# Fitting a helical minibinder to a bacterial HIT family protein

A binder facing a mixture of hydrocarbon, histidine and charged side chains has to cover the nonpolar patches while compensating any polar group that it cuts off from water. The target here, a bacterial HIT (histidine triad) family protein, posed this problem to a 63-residue minibinder.

Target sequence: MNDCIFCRIASGSVDPDLTVYEDAHVFIQISLHQKTGNRGHLLVIPKQHVANLFESPDELDAPLFSAIRRASTAVKKAFAADGIQIRQNNEAAAGQDVFHLHFHVIPRYHEDAFDRSHYELVPEEDRRNLADRINGHIH

Starting binder sequence: SSEKERLEVYTQLIIMGIHHNRNDGMSKEDAEGFVRNALKVMPSLDQEEIREKLQKQIDKIYQ

This is the structural model for those sequences.
Amino acid sequence: MNDCIFCRIASGSVDPDLTVYEDAHVFIQISLHQKTGNRGHLLVIPKQHVANLFESPDELDAPLFSAIRRASTAVKKAFAADGIQIRQNNEAAAGQDVFHLHFHVIPRYHEDAFDRSHYELVPEEDRRNLADRINGHIH
Amino acid sequence: SSEKERLEVYTQLIIMGIHHNRNDGMSKEDAEGFVRNALKVMPSLDQEEIREKLQKQIDKIYQ
């Protein structure tokens, strides 16, 4: 697996230290792409390279679900979200574009513009501020 | 990690963003604006080559 973005991030060879949680199996980081009205969007990612849900070994089930709950709870508290959307796509037909299993954890608000807004790359200073807010709630 | 390696990862993430935004209905013109904004947050090395690569990706995606 030559150029898996998430494997390169997991190995520490790249990434601006925006991981807000890490254990033996998973890491949680600030998404580089977020919609302006829904800041606090996290990714929950296994360190092991598995392409999708079907290839995930049973050993990841509990660590992944626990990490998704941890991320969801932290985001809801840190950003006073009205709800939490969890999204995971399997294979290209379902919209998967990075073939390393990952779960989006997205803060949502009543009447938000999420479905009619676009993703932007979040500047590093803003990502640091988001990480600071999340770090107060994720441990 | 090297600055070149960071630049490669950021470039790949920008390309992913182009795909995500096209799926959300973003026009080609707005995708070009997305790229301009994304380049503002990147390391300054070799931006002309990266800009050309990203424009080629936009052209391909919006064919």

In the starting model, the binder's first helix lay against target I5, V14, L32 and V98 and formed salt bridges with target R8 and K35. Its second helix met the target's loop from Y119 to P123. All structures and outcomes came from computation, and none was measured in an experiment. Each design was made by mutating the binder that was the best design so far.

## 1. A38->F

A38->F left predicted affinity about the same. On the second helix, alanine had touched only target L121, whereas phenylalanine also reached L32 and H33. Binder V41 meanwhile lost contact with target P123, which may have offset the gain. Alanine was retained.

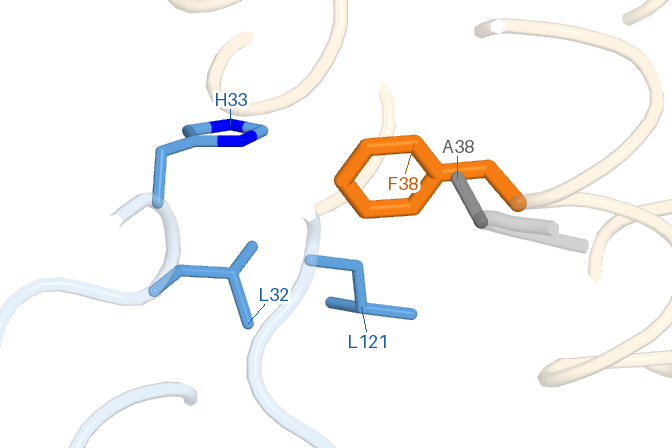
A38->F beside target L32, H33 and L121, with the old side chain gray, the new one orange and target residues blue. The close-ups each come from a single predicted structure, whose polar contacts are dashed; the text follows the consensus of the predictions, so the two can differ.

## 2. L13->F and I14->V

With L13->F and I14->V, predicted affinity increased. In the first helix, F13 kept leucine's contacts with target I5 and L32, and rested against target H33 where there had been a backbone hydrogen bond. Binder residue 14 only grazed the target before and after. The larger ring plausibly filled the nonpolar site better, although this design could not separate the mutations. Both were carried forward.

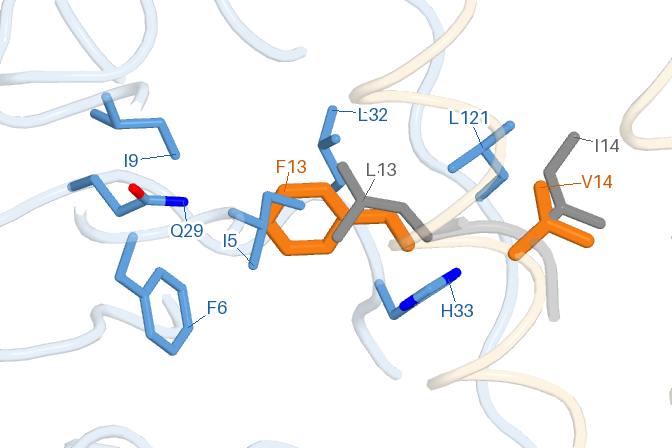
L13->F and I14->V with target I5, F6, I9, L32, H33 and L121.

## 3. M26->L

M26->L gave a poorer predicted binder. Methionine, in a binder loop, had leaned on target H118, while leucine could not be placed with confidence. Its branched aliphatic shape may have suited the histidine ring less well, but the uncertain placement left this tentative. Methionine stayed.

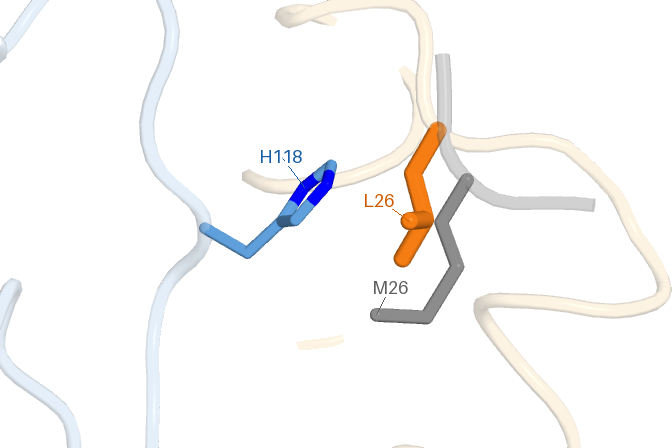
M26->L next to target H118.

## 4. E5->F and D24->Y

The modelled interaction got weaker with E5->F and D24->Y. Early in the first helix, F5 made fuller contact with target R8 and S13 than glutamate had. At the other end, Y24 touched target K35, D115 and Y119 and made a backbone hydrogen bond with H118, but the salt bridge to K35 was gone. The added surface may not have repaid the lost charge pairing. Neither mutation was tested alone, and neither was kept.

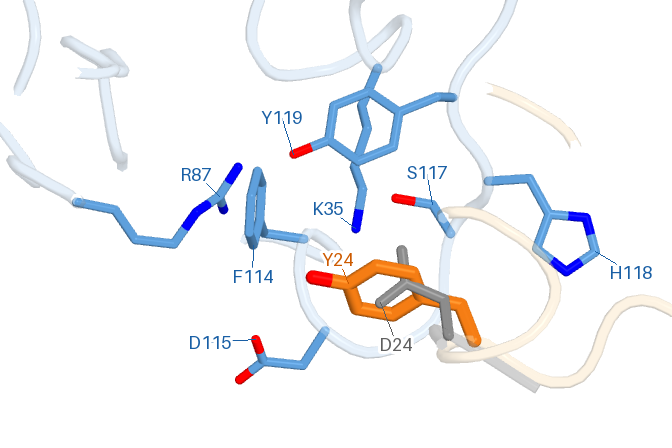
D24->Y among target K35, D115, H118 and Y119.

## 5. E48->P

E48->P made the modelled interaction stronger. Neither residue at this third-helix position had a lasting contact with the target. Elsewhere, binder F13 gained target F6 and I9 while losing its packing against H33, binder V9 gained target R8, and binder R6 lost a salt bridge to target E124. Proline restricts the backbone, so it may have acted indirectly by adjusting how the binder sat. This became the best design so far.

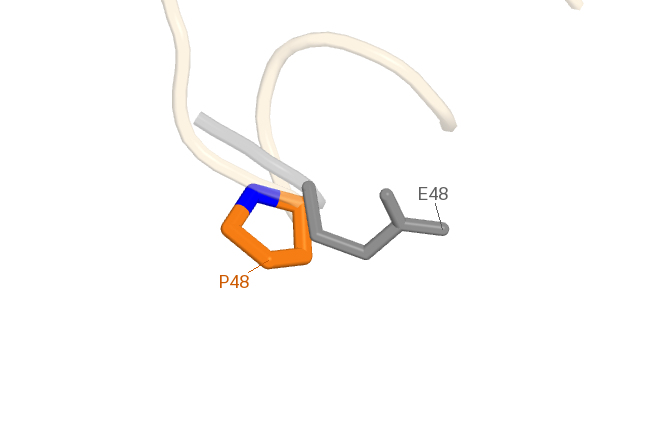
E48->P, with no target residue near enough to draw.

## 6. V41->Y

Predicted affinity decreased with V41->Y. Valine on the second helix had touched both target L121 and P123, but tyrosine met only P123, and a salt bridge between binder R6 and target D15 also disappeared. A compact side chain probably fitted this stretch of target loop better, and valine remained.

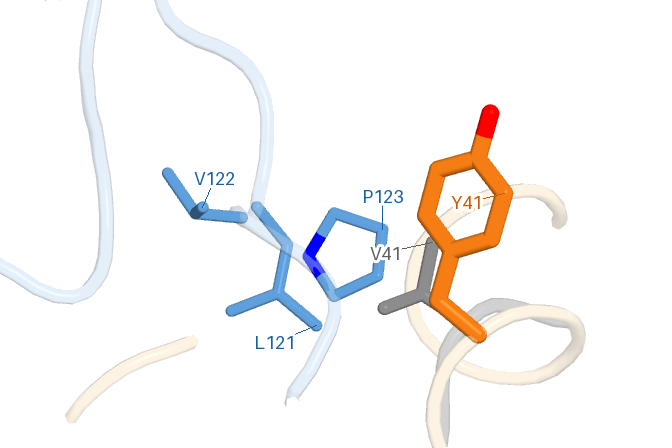
V41->Y beside target L121, V122 and P123.

## 7. S2->T

S2->T made no appreciable difference to predicted affinity. Near the binder's amino terminus, neither small hydroxyl-bearing residue engaged the target consistently. The mutation was dropped.

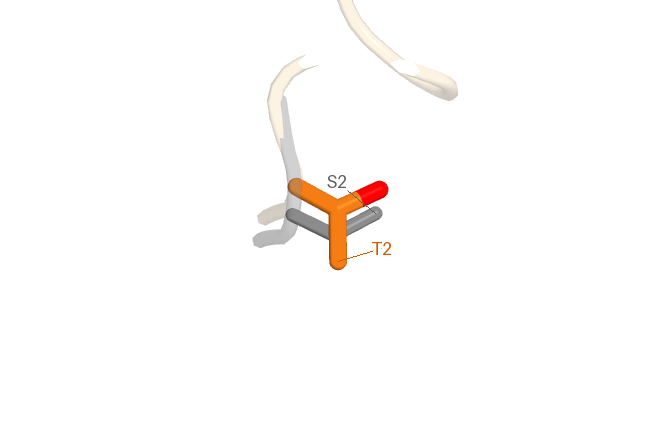
S2->T, with no target residue within drawing range.

## 8. M26->F

M26->F produced a comparable predicted binder. Phenylalanine preserved the loop's contact with target H118 and added S117, while binder N23 gained a hydrogen bond to the backbone of target G95. A flat ring apparently served as well as flexible methionine against the histidine, where leucine had not. The best design so far kept M26.

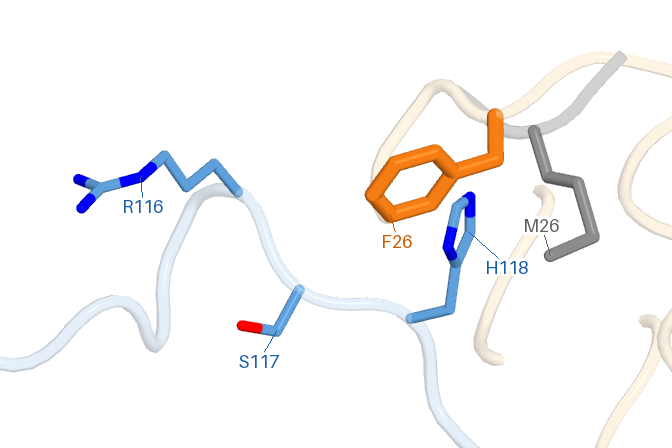
M26->F near target R116, S117 and H118.

## 9. R6->E and D24->Q

Together, R6->E and D24->Q weakened the modelled interaction. Binder R6 had paired with target D15, though it lay close to the like charge of target R127, and glutamate merely brushed target V14. Q24 replaced the salt bridge to target K35 with a hydrogen bond and added a backbone hydrogen bond with target H118. Binder V9, Q12 and H19 also lost their respective contacts with target R8, I5 and D97. Lost charge pairing was a likely cause, with each mutation's share unknown. Both were discarded.

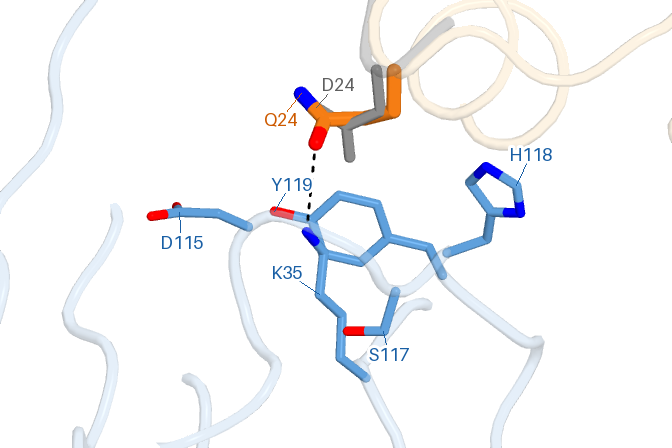
D24->Q with target K35, D115, H118 and Y119.

## 10. E5->Q and F13->Y

Predicted affinity held steady with E5->Q and F13->Y. Glutamine lost glutamate's hydrogen bond to target S13 and only skimmed the surface. Y13 kept target I5 and L32, reached L18 and hydrogen-bonded to Q29, but gave up F6, I9 and a backbone hydrogen bond with H33. Nearby, binder R6 exchanged its salt bridge with target D15 for a hydrogen bond to that residue's backbone. Gains and losses may have cancelled, and neither mutation was adopted.

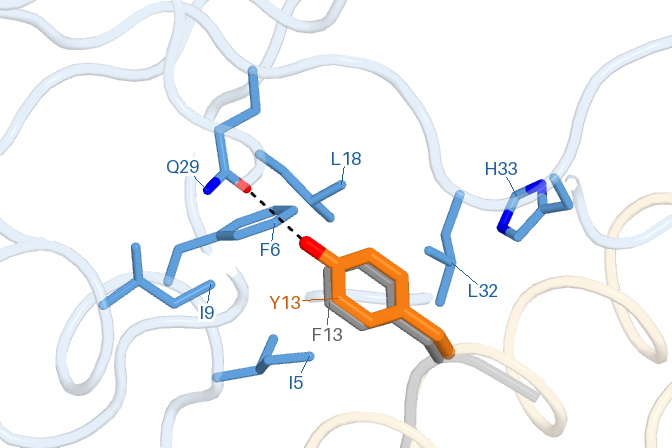
F13->Y among target I5, F6, I9, L18, Q29 and L32.

## 11. K53->I

After K53->I, the modelled interaction was about as strong as before. Neither side chain held a target contact from this third-helix position. Binder G17 gained a backbone hydrogen bond with target H33, and binder R6 lost its salt bridge to target D15, suggesting that this bridge was not essential. Lysine stayed.

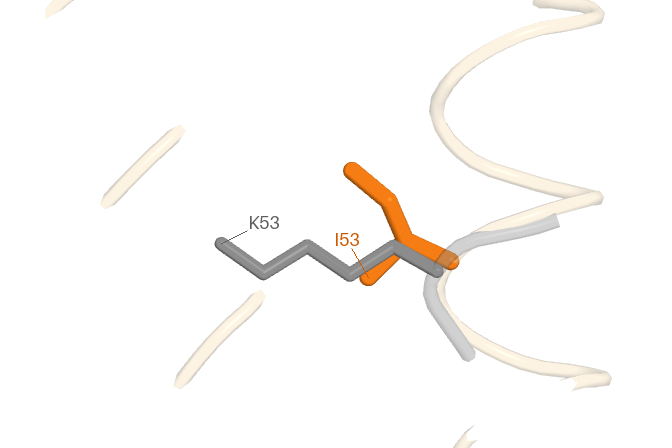
K53->I, with no target residue close enough to show.

## 12. E5->Y and F34->Y

E5->Y with F34->Y gave a far poorer predicted binder. Y5 lost the hydrogen bond to target S13 and the contact with V14. On the second helix, F34 had lain against target H33, Y119 and E120, of which tyrosine kept only E120. Binder V9 and F13 also parted from target R8 and F6, respectively. The added hydroxyl at position 34 may have been hard to accommodate, but the change at position 5 could also have contributed. Neither was kept.

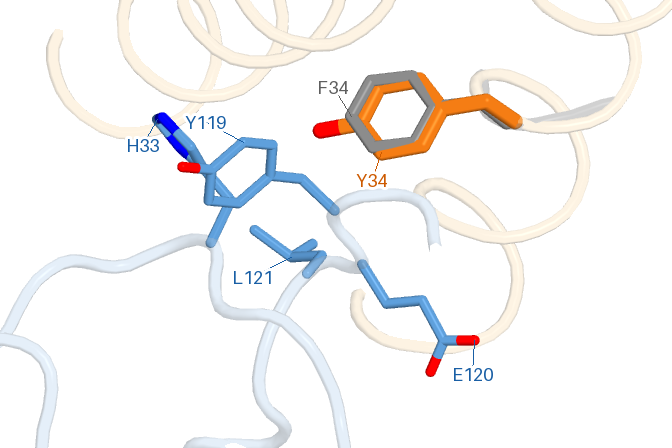
F34->Y beside target H33, Y119, E120 and L121.

## 13. V9->A and N37->M

V9->A and N37->M left predicted affinity essentially unchanged. Valine had nestled among target I5, R8 and V14, whereas alanine scarcely reached I5 and V14. Binder residue 37 stayed at the fringe of target E120. The contacts did not explain why the lost packing cost so little. The pair was set aside.

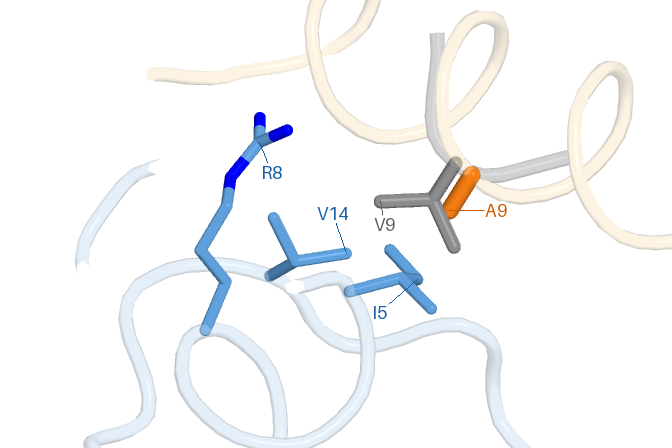
V9->A facing target I5, R8 and V14.

## 14. V14->I

Restoring the starting residue with V14->I gave a similar predicted binder. Both side chains made only glancing contact with target H33. This indifference pointed to L13->F as the likely source of the gain in design 2. Valine remained.

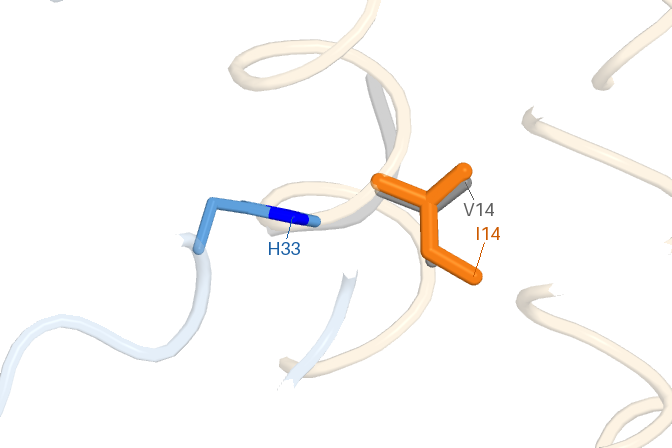
V14->I near target H33.

## 15. Q12->R

Q12->R had little effect on predicted affinity. Arginine kept this first-helix position's contact with target I5 and added a salt bridge to target D3 and a hydrogen bond to its backbone. It also approached the positive target R8, while binder V9 lost R8 and binder F34 lost target Y119. Repulsion and lost packing may have balanced the new bonds. The mutation was not retained.

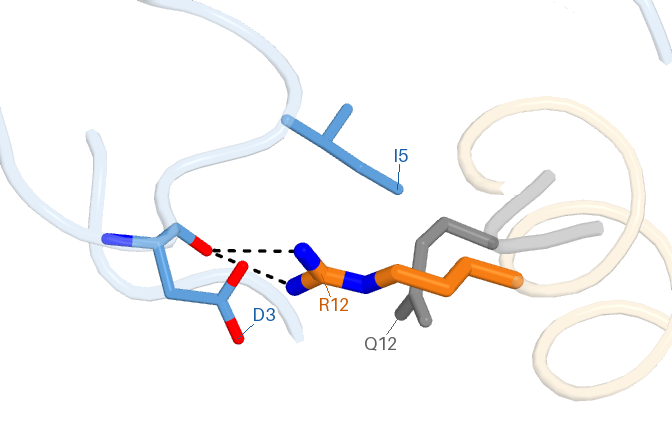
Q12->R with target D3 and I5.

## 16. Q12->F

The strength of the modelled interaction hardly moved with Q12->F. Glutamine had touched target I5, and the ring reached V98 as well. Binder M16 gained target D97 as binder H19 lost it, and binder V9 lost target R8. Position 12 seemed to tolerate polar, charged and aromatic residues alike, and glutamine stayed.

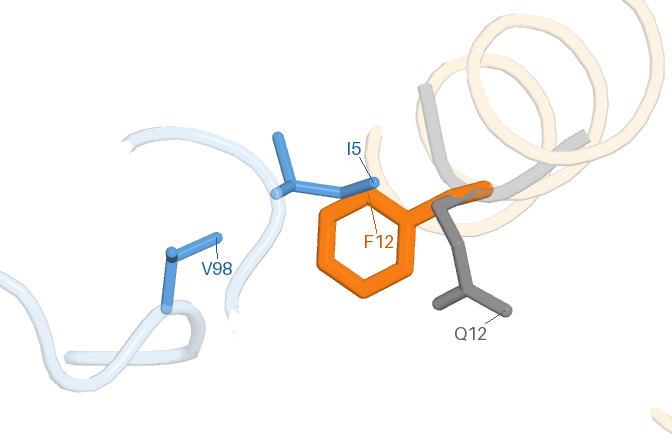
Q12->F with target I5 and V98.

## 17. H20->M

With H20->M, predicted affinity increased greatly. On the first helix, histidine had hydrogen-bonded to target D97 and touched Y119. Methionine gave up that bond, kept Y119 and settled against target H33 and H104. Its flexible thioether side chain probably fitted among these rings better and cost less to remove from water. Binder N23 also gained a hydrogen bond to the backbone of target G95, although that had appeared without benefit in design 8. The mutation was kept.

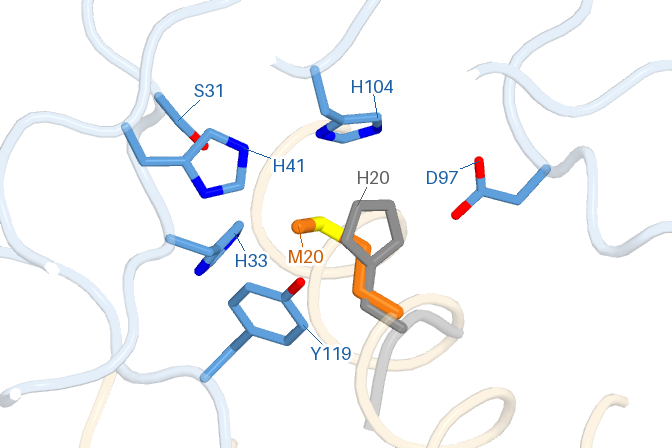
H20->M among target H33, D97, H104 and Y119.

## The resulting binder

Design 17 was the best overall, combining L13->F, I14->V, H20->M and E48->P. It was a far better predicted binder than the start, and its interface was modelled with confidence.

Final binder sequence: SSEKERLEVYTQFVIMGIHMNRNDGMSKEDAEGFVRNALKVMPSLDQPEIREKLQKQIDKIYQ

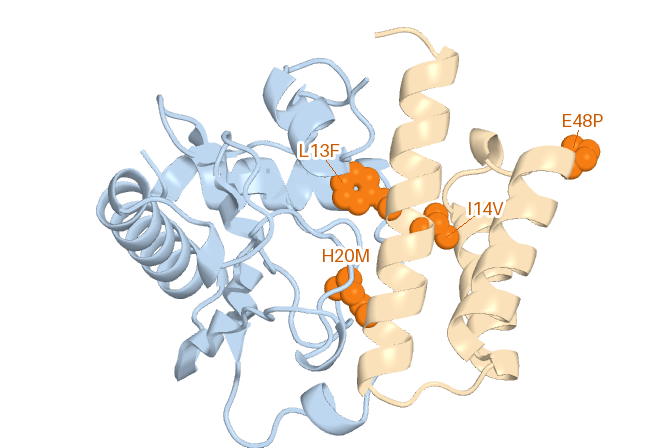
The final complex, with the target pale blue, the binder pale orange and the side chains that differ from the start as orange spheres.

## What this target wanted from a binder

The predictions favored two nonpolar anchors on the binder's first helix: an aromatic ring at position 13 against target I5, F6, I9 and L32, and methionine at position 20 among target H33, H104 and Y119. Along the target's H118 to P123 loop, they favored methionine or phenylalanine at binder position 26, compact valine at 41 and, less certainly, phenylalanine at 34. An acidic residue at 24 opposite target K35 appeared worth keeping, although it was only ever replaced alongside another mutation. Proline at binder position 48 helped from outside the interface.

The predictions disfavored leucine at binder position 26 and tyrosine at 41, as well as the paired mutations that removed the charge at 24 or put an aromatic ring at 5, above all together with tyrosine at 34. Extra contacts from larger residues at 12 or 38 brought no predicted advantage.